# Mutating a minibinder against a GntR C-terminal domain

The target is a GntR C-terminal domain-containing protein from Pseudacidovorax intermedius, possibly a single domain of it. Its site is mostly helical, with a hydrophobic surface formed by Trp54, Phe92, Leu95, Val137, Leu141 and Leu145, alongside the polar Arg51, Asn52 and Arg102.

Target sequence: MVKELTLAQLREAFDLRQMVEPLLMRAAVSRLSEAALKEAAELVERMAQERNAWTFSRLNSRFHQILYEAADMPLSMQILTMLQGYIQRMSFMQLSMMGFNRSSNEDHRLILDACRRGDADAAARHVADHVSGIKTVVMGLYAQLHGDTGADELHSKPPRHAN

Starting 81-residue minibinder: SDAEKKFLKKIKKLISKLKKFAKNPDKDEKKRKKKLKSLIKDLFKLAEEYMDNFPDSKNEELNDAIYEAIELGIKVVKAAQ

Structure prediction before any mutation:
């Protein structure tokens, strides 16, 4: 049912996220309300306690959405939503990102703390580092299926059964 | 449920295999890479089965186990690089 990205398409999606998410974060910092920062802080604490992957995923998405929406850059938000939609259509990718995000919840605290200080450069840098970490983990796992010289491909077709 | 118990056993078996791989990897590079690929394929299948069948599970042991398997997969791949 779900079309799988090639390794090259997955890399491209993460490279584009590397460009768009820091842009959104940087633009957002001076526009964040105290209410938005308070809600983001509550989400970080909830994520620290959440054990279910689906619930964690929704909390993580809301944390970033609250922060990025303050940038008031709807075209950039639409691009980001599309990129995440491609990646999240693959079940393994969604779980891999959530495994990384759970173990790296400190990244969310670093982002939030920079936002509280009004430090747009630091917030953008922490977001870039966070996305880079996700990319490294997900690409590393996904590449194992492409680690042969050949043709155990993960392309836009459904996964093949064992040969 | 019975389905969750069976699935949890599958996850725990893979966790055990990942731990053994991390502790005593094959010295032969070709065998080591082949074993790692097989383990990661199994991990992909388990993650897909979890998301298809148990995405809303409140079973804390199951949810912890799937995260542990993913984290171990990340660890062994990173160590192999």
């Amino acid at each position: 049912m779900v079309k799988e990205l090639t390794l090259a398409q997955l890399r491209e999606a993460f490279d584009l996220r590397q460009m768009v998410e820091p842009l959104l974060m940087r633009a957002a910092v001076s526009r964040l309300s105290e209410a938005a920062l308070k809600e983001a802080a509550e989400l970080v604490e909830r994520m620290a306690q959440e054990r279910n992957a689906w619930t964690f995923s929704r909390l993580n998405s809301r944390f970033h959405q609250i922060l990025y929406e303050a940038a008031d850059m709807p075209l950039s938000m639409q691009i980001l939503t599309m990129l995440q939609g491609y990646i999240q259509r693959m079940s393994f990718m969604q779980l891999s990102m959530m495994g990384f995000n759970r173990s790296s919840n400190e990244d969310h605290r670093l982002i939030l703390d920079a936002c509280r200080r009004g430090d747009a450069d630091a917030a953008a840098r922490h977001v870039a580092d966070h996305v880079s970490g996700i990319k490294t983990v997900v690409m590393g796992l996904y590449a194992q299926l492409h680690g042969d010289t050949g043709a155990d491909e993960l392309h836009s077709k459904p996964p093949r059964h064992a040969n | 449920s019975d389905a969750e118990k069976k699935f949890l056993k599958k996850i725990k078996k893979l966790i055990s295999k990942l731990k053994k791989f991390a502790k005593n990897p094959d010295k032969d590079e070709k065998k080591r890479k082949k074993k790692l690929k097989s383990l990661i394929k199994d991990l992909f299948k388990l993650a897909e089965e979890y998301m298809d069948n148990f995405p809303d599970s409140k079973n804390e042991e199951l949810n912890d186990a799937i995260y542990e398997a993913i984290e171990l997969g990340i660890k062994v791949v990173k160590a192999a690089q």

The binder presents its second and third helices and the loop between them. Every structure and outcome here comes from computational prediction, with nothing measured at the bench. Each design is made from, and compared with, the best so far, called the reference.

## K37R+E60L

K37R+E60L ranks better than the start and becomes the reference. In binder helix 2, Arg37 keeps the lysine's salt bridge to target Asp148, adding a hydrogen bond to the Gln144 backbone and contact with Gly147. In helix 3, Leu60 gives up a salt bridge to target Arg51 but still lies against it. Arginine's additional hydrogen-bond donors may help, although either mutation could be responsible.

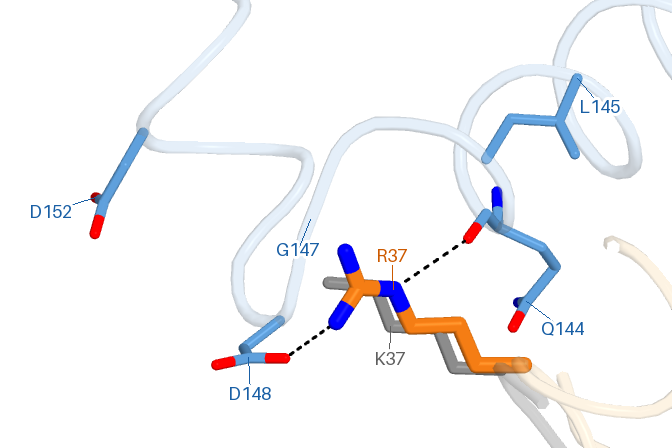
K37R near target Gln144, Gly147 and Asp148, with the old side chain gray, the new one orange and target residues blue. Only one of the repeated predictions is pictured each time, with dashes for its possible hydrogen bonds; the text follows the consensus of the predictions, so the two can differ.

## F44Y+I70V

This design ranks worse. In helix 2, Tyr44 preserves the ring's contacts with target Phe92 and Leu145 and adds a hydrogen bond to Glu4. In helix 3, Val70 still meets target Leu95. The smaller valine may fill that space less well, but the contacts show no clear cause.

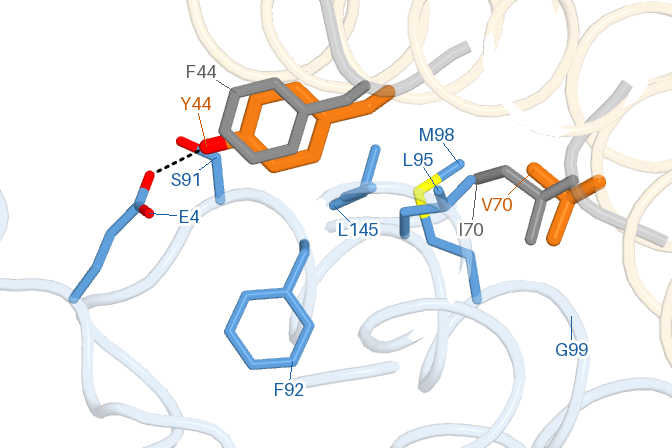
F44Y and I70V with target Glu4, Phe92, Leu95 and Leu145.

## P55F+N63Q

With P55F+N63Q, the binder ranks far worse. Phe55 in the loop reaches target Trp54, but binder positions 55 and 57 both lose their backbone hydrogen bonds to target Asn52. In helix 3, Asn63 rests against Asn52, whereas the longer Gln63 only grazes it. Disrupting this polar cluster plausibly outweighs the new aromatic contact.

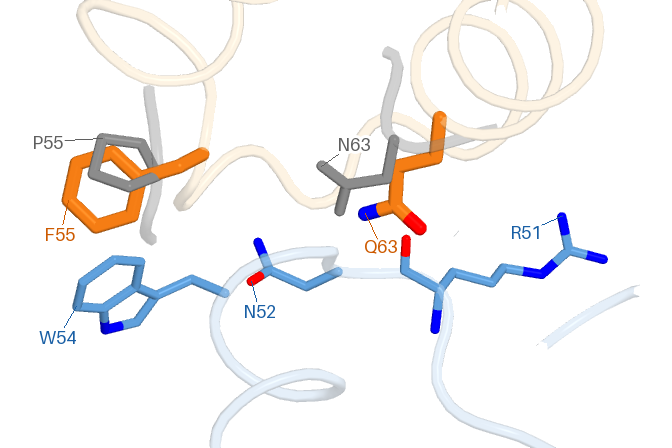
P55F and N63Q beside target Arg51, Asn52 and Trp54.

## D64Q

D64Q alone ranks far worse. Asp64 in helix 3 forms a salt bridge with target Arg51, while the neutral glutamine finds no stable partner. Binder Pro55 and Asn63 also let go of target Asn52, and Tyr67 of target Arg102. The charge pair therefore appears to position its neighbors too.

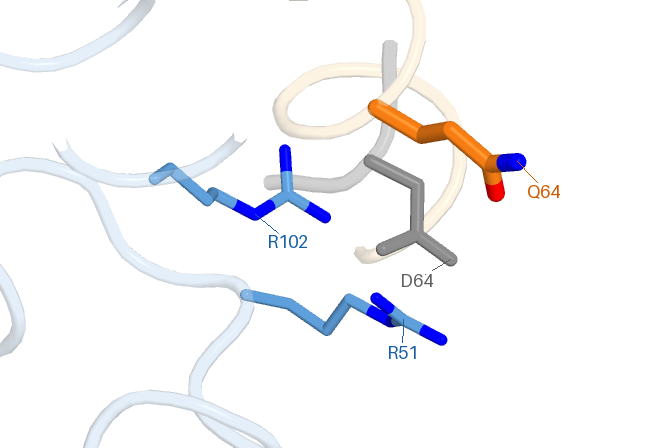
D64Q with target Arg51 and Arg102.

## E48Y+I74K

The pair ranks far worse than the reference. Tyr48 in helix 2 touches target Ser91, as the glutamate does. Lys74 in helix 3 keeps the isoleucine's contact with target Val137 and adds Leu141, placing a charge against hydrophobic side chains, which is probably costly. Binder Asn63 and Tyr67 lose contacts as well, and the two mutations' effects cannot be separated.

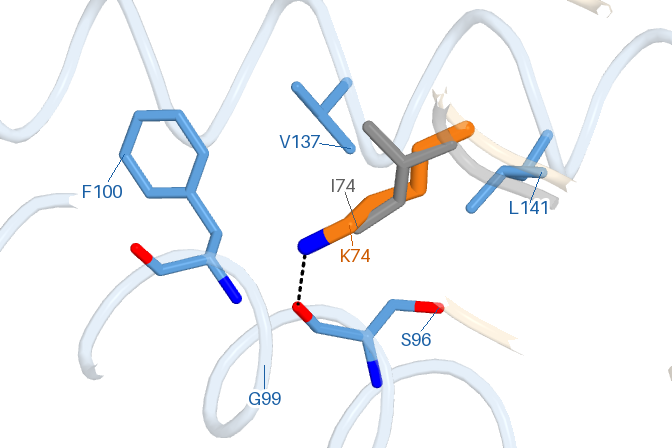
I74K among target Gly99, Phe100, Val137 and Leu141.

## Q81H

Q81H leaves the ranking about the same, and the reference stands. The binder's terminal glutamine only brushes target Gly140, and histidine makes no lasting contact, so little seems to depend on this position.

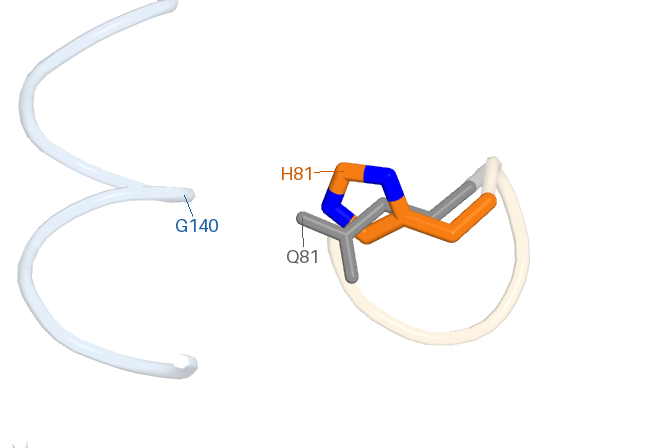
Q81H near target Gly140, with the old binder laid onto the new pose.

## Y67S

Y67S ranks about level with the reference and is not kept. Tyr67 in helix 3 covers target Ala53, Met98, Gly99 and Arg102; serine instead hydrogen-bonds to Arg102. Binder Ile74 gains target Gly99, while Leu43 and Ala47 lose target Phe92. The new interactions may compensate, and a residue with many contacts need not be essential.

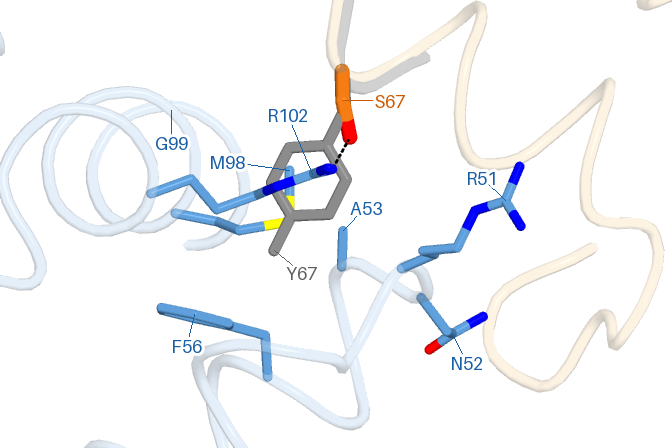
Y67S with target Ala53, Met98, Gly99 and Arg102.

## P55Q+L60W

Together these mutations rank worse. Loop residue Gln55 keeps the backbone hydrogen bond to target Asn52 and gains packing and a hydrogen bond with Trp54. Trp60, like leucine, lies against target Arg51. Binder Met51 loses target Ser91, however, and Tyr67 loses target Gly99, suggesting that the added bulk shifts the fit.

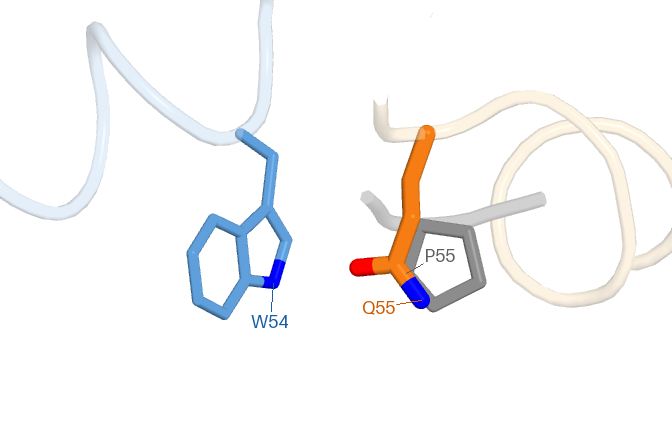
P55Q beside target Trp54.

## M51I+E71R

M51I+E71R ranks worse. In helix 2, the branched Ile51 retains target Trp54 and Leu95 but misses Ser91, and binder Leu43, Ala47 and Tyr50 lose packing against target Phe92 or Leu95. In helix 3, Glu71 skims target Gly99, Arg102 and Ser103, whereas Arg71 has no settled contact. Poorer packing, repulsion from Arg102, or both could account for the result.

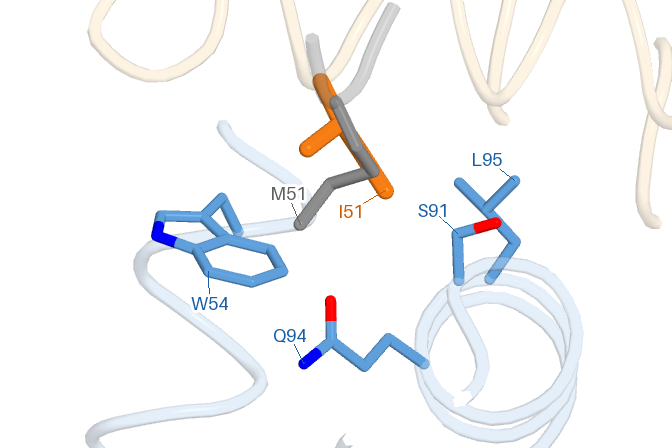
M51I with target Trp54, Ser91 and Leu95.

## R37S+Y50M

This combination ranks far worse. Ser37 still hydrogen-bonds to the target Gln144 backbone but loses Gly147 and the Asp148 salt bridge. Further along helix 2, Tyr50 hydrogen-bonds to target Asn52 and leans on Leu95; methionine does neither, and binder Pro55 also releases Asn52. Weakening both ends of the helix's contact surface is a likely explanation.

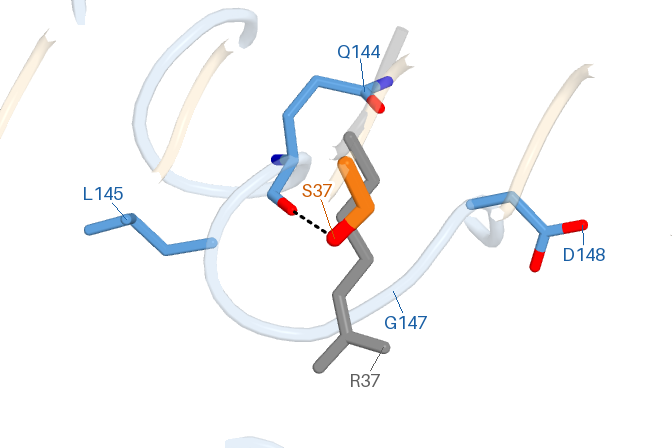
R37S near target Gln144, Gly147 and Asp148.

## F44Y+P55Y

F44Y+P55Y ranks better, and both mutations join the reference. Tyr44 keeps target Phe92 and Leu145 and also reaches Leu154. Tyr55 settles against target Trp54 while preserving the backbone hydrogen bond to Asn52, which P55F+N63Q loses. Gaining a ring contact with the polar cluster intact may be the advantage. Because F44Y also occurs in a design that ranks worse, its own contribution is uncertain.

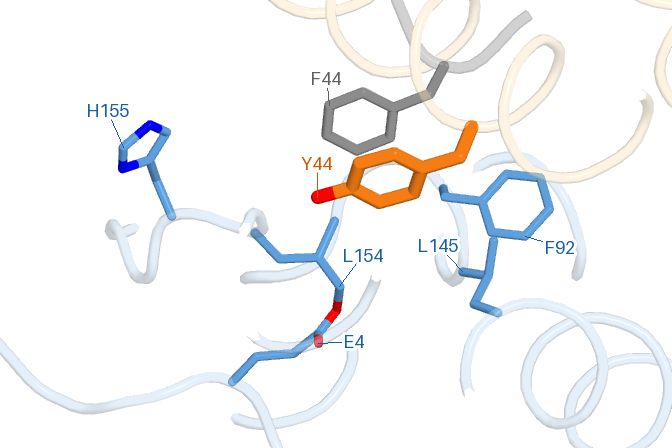
F44Y with target Glu4, Phe92, Leu145 and Leu154.

## Y55G+Y67I

Against the new reference, Y55G+Y67I ranks worse. Gly55 trades the ring's packing on target Trp54 and the bond to Asn52 for a backbone hydrogen bond to Trp54. Ile67 retains only target Met98 and Arg102 from the tyrosine's broad footprint, and binder Tyr50 and Asn63 lose their hydrogen bonds to Asn52. The earlier tolerance of Ser67 points toward the loop mutation, without isolating it.

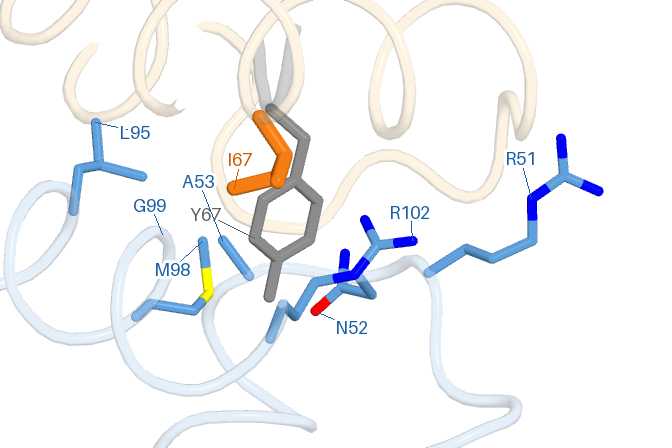
Y67I among target Arg51, Ala53, Met98, Gly99 and Arg102.

## E71M

The single mutation E71M ranks better and is carried forward. In the current reference, Glu71 forms a salt bridge with target Arg102. Methionine gives this up to lie over target Gly99 and Ser103, and nearby contacts rearrange. Glycine leaves the helix surface exposed, and a flexible nonpolar side chain probably covers it better than a carboxylate.

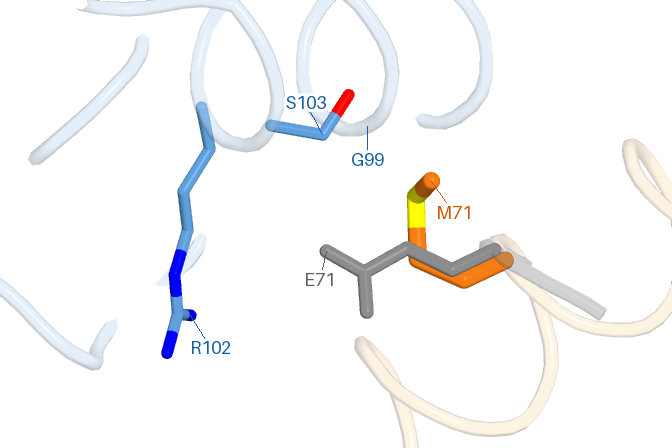
E71M beside target Gly99, Arg102 and Ser103.

## I40Q+Y44M

I40Q+Y44M ranks far worse. In the reference, Ile40 of helix 2 nestles among target Phe92, Leu141, Gln144 and Leu145, while Tyr44 meets Phe92, Leu145 and Glu4. The mutant cannot be placed reliably, so its contacts are unknown. Introducing an amide and removing a ring presumably spoils this hydrophobic cluster.

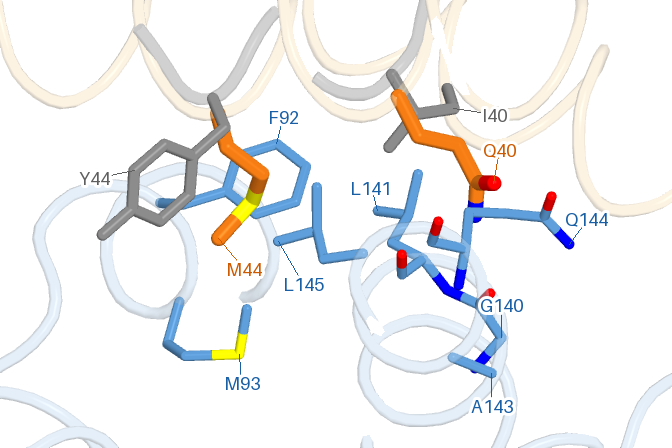
I40Q and Y44M laid onto the earlier design's pose, near target Phe92, Leu141, Gln144 and Leu145.

## Y50P+M51H

With Y50P+M51H the design ranks far worse. Binder Tyr50 and Met51 together engage target Asn52, Ala53, Trp54, Ser91 and Leu95, but neither replacement holds a steady contact. Proline may distort helix 2, and histidine is more polar than methionine. New contacts, including a salt bridge from binder Asp56 to target Arg58, suggest a shifted interface.

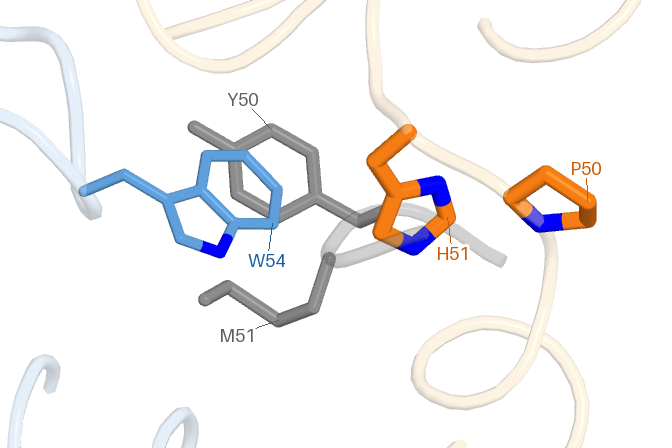
Y50P and M51H near target Trp54, with the old binder laid onto the new pose.

## K37R+F44Y+P55Y+E60L+E71M

The best design carries these five mutations. It ranks far better than the start, and its interface is predicted with confidence.

Final sequence: SDAEKKFLKKIKKLISKLKKFAKNPDKDEKKRKKKLRSLIKDLYKLAEEYMDNFYDSKNLELNDAIYEAIMLGIKVVKAAQ

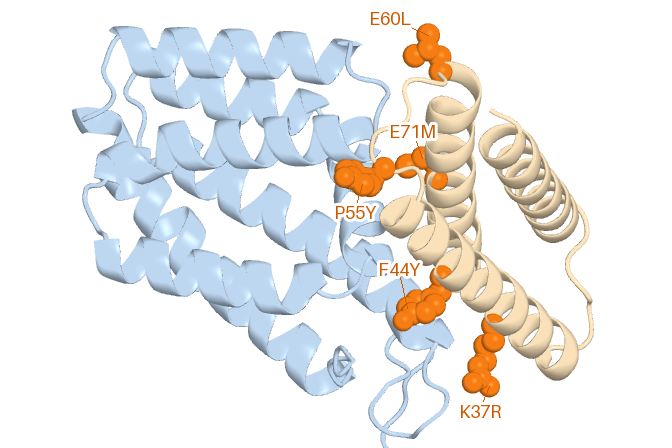
The final complex, with the target pale blue, the binder pale orange and the mutated side chains as orange spheres.

For this target, the predictions favor a hydrophobic face on binder helix 2: Ile40 and an aromatic residue at 44 against target Phe92 and Leu145, with Tyr50 and Met51 over Leu95. On helix 3 they favor nonpolar side chains, with Met71 over target Gly99 and Ile74 against Val137 and Leu141.

At the polar edge, they favor binder Asp64 paired with target Arg51, and hydrogen bonds to target Asn52 from binder Tyr50, Asn63 and the loop backbone. Binder Arg37, Leu60 and Tyr55 belong to favored pairs of mutations, while position 67 tolerates serine and 81 histidine. The predictions argue against neutralizing Asp64, disturbing the bonds to Asn52, or putting polar residues or proline into the hydrophobic face, although most of that evidence comes from paired mutations.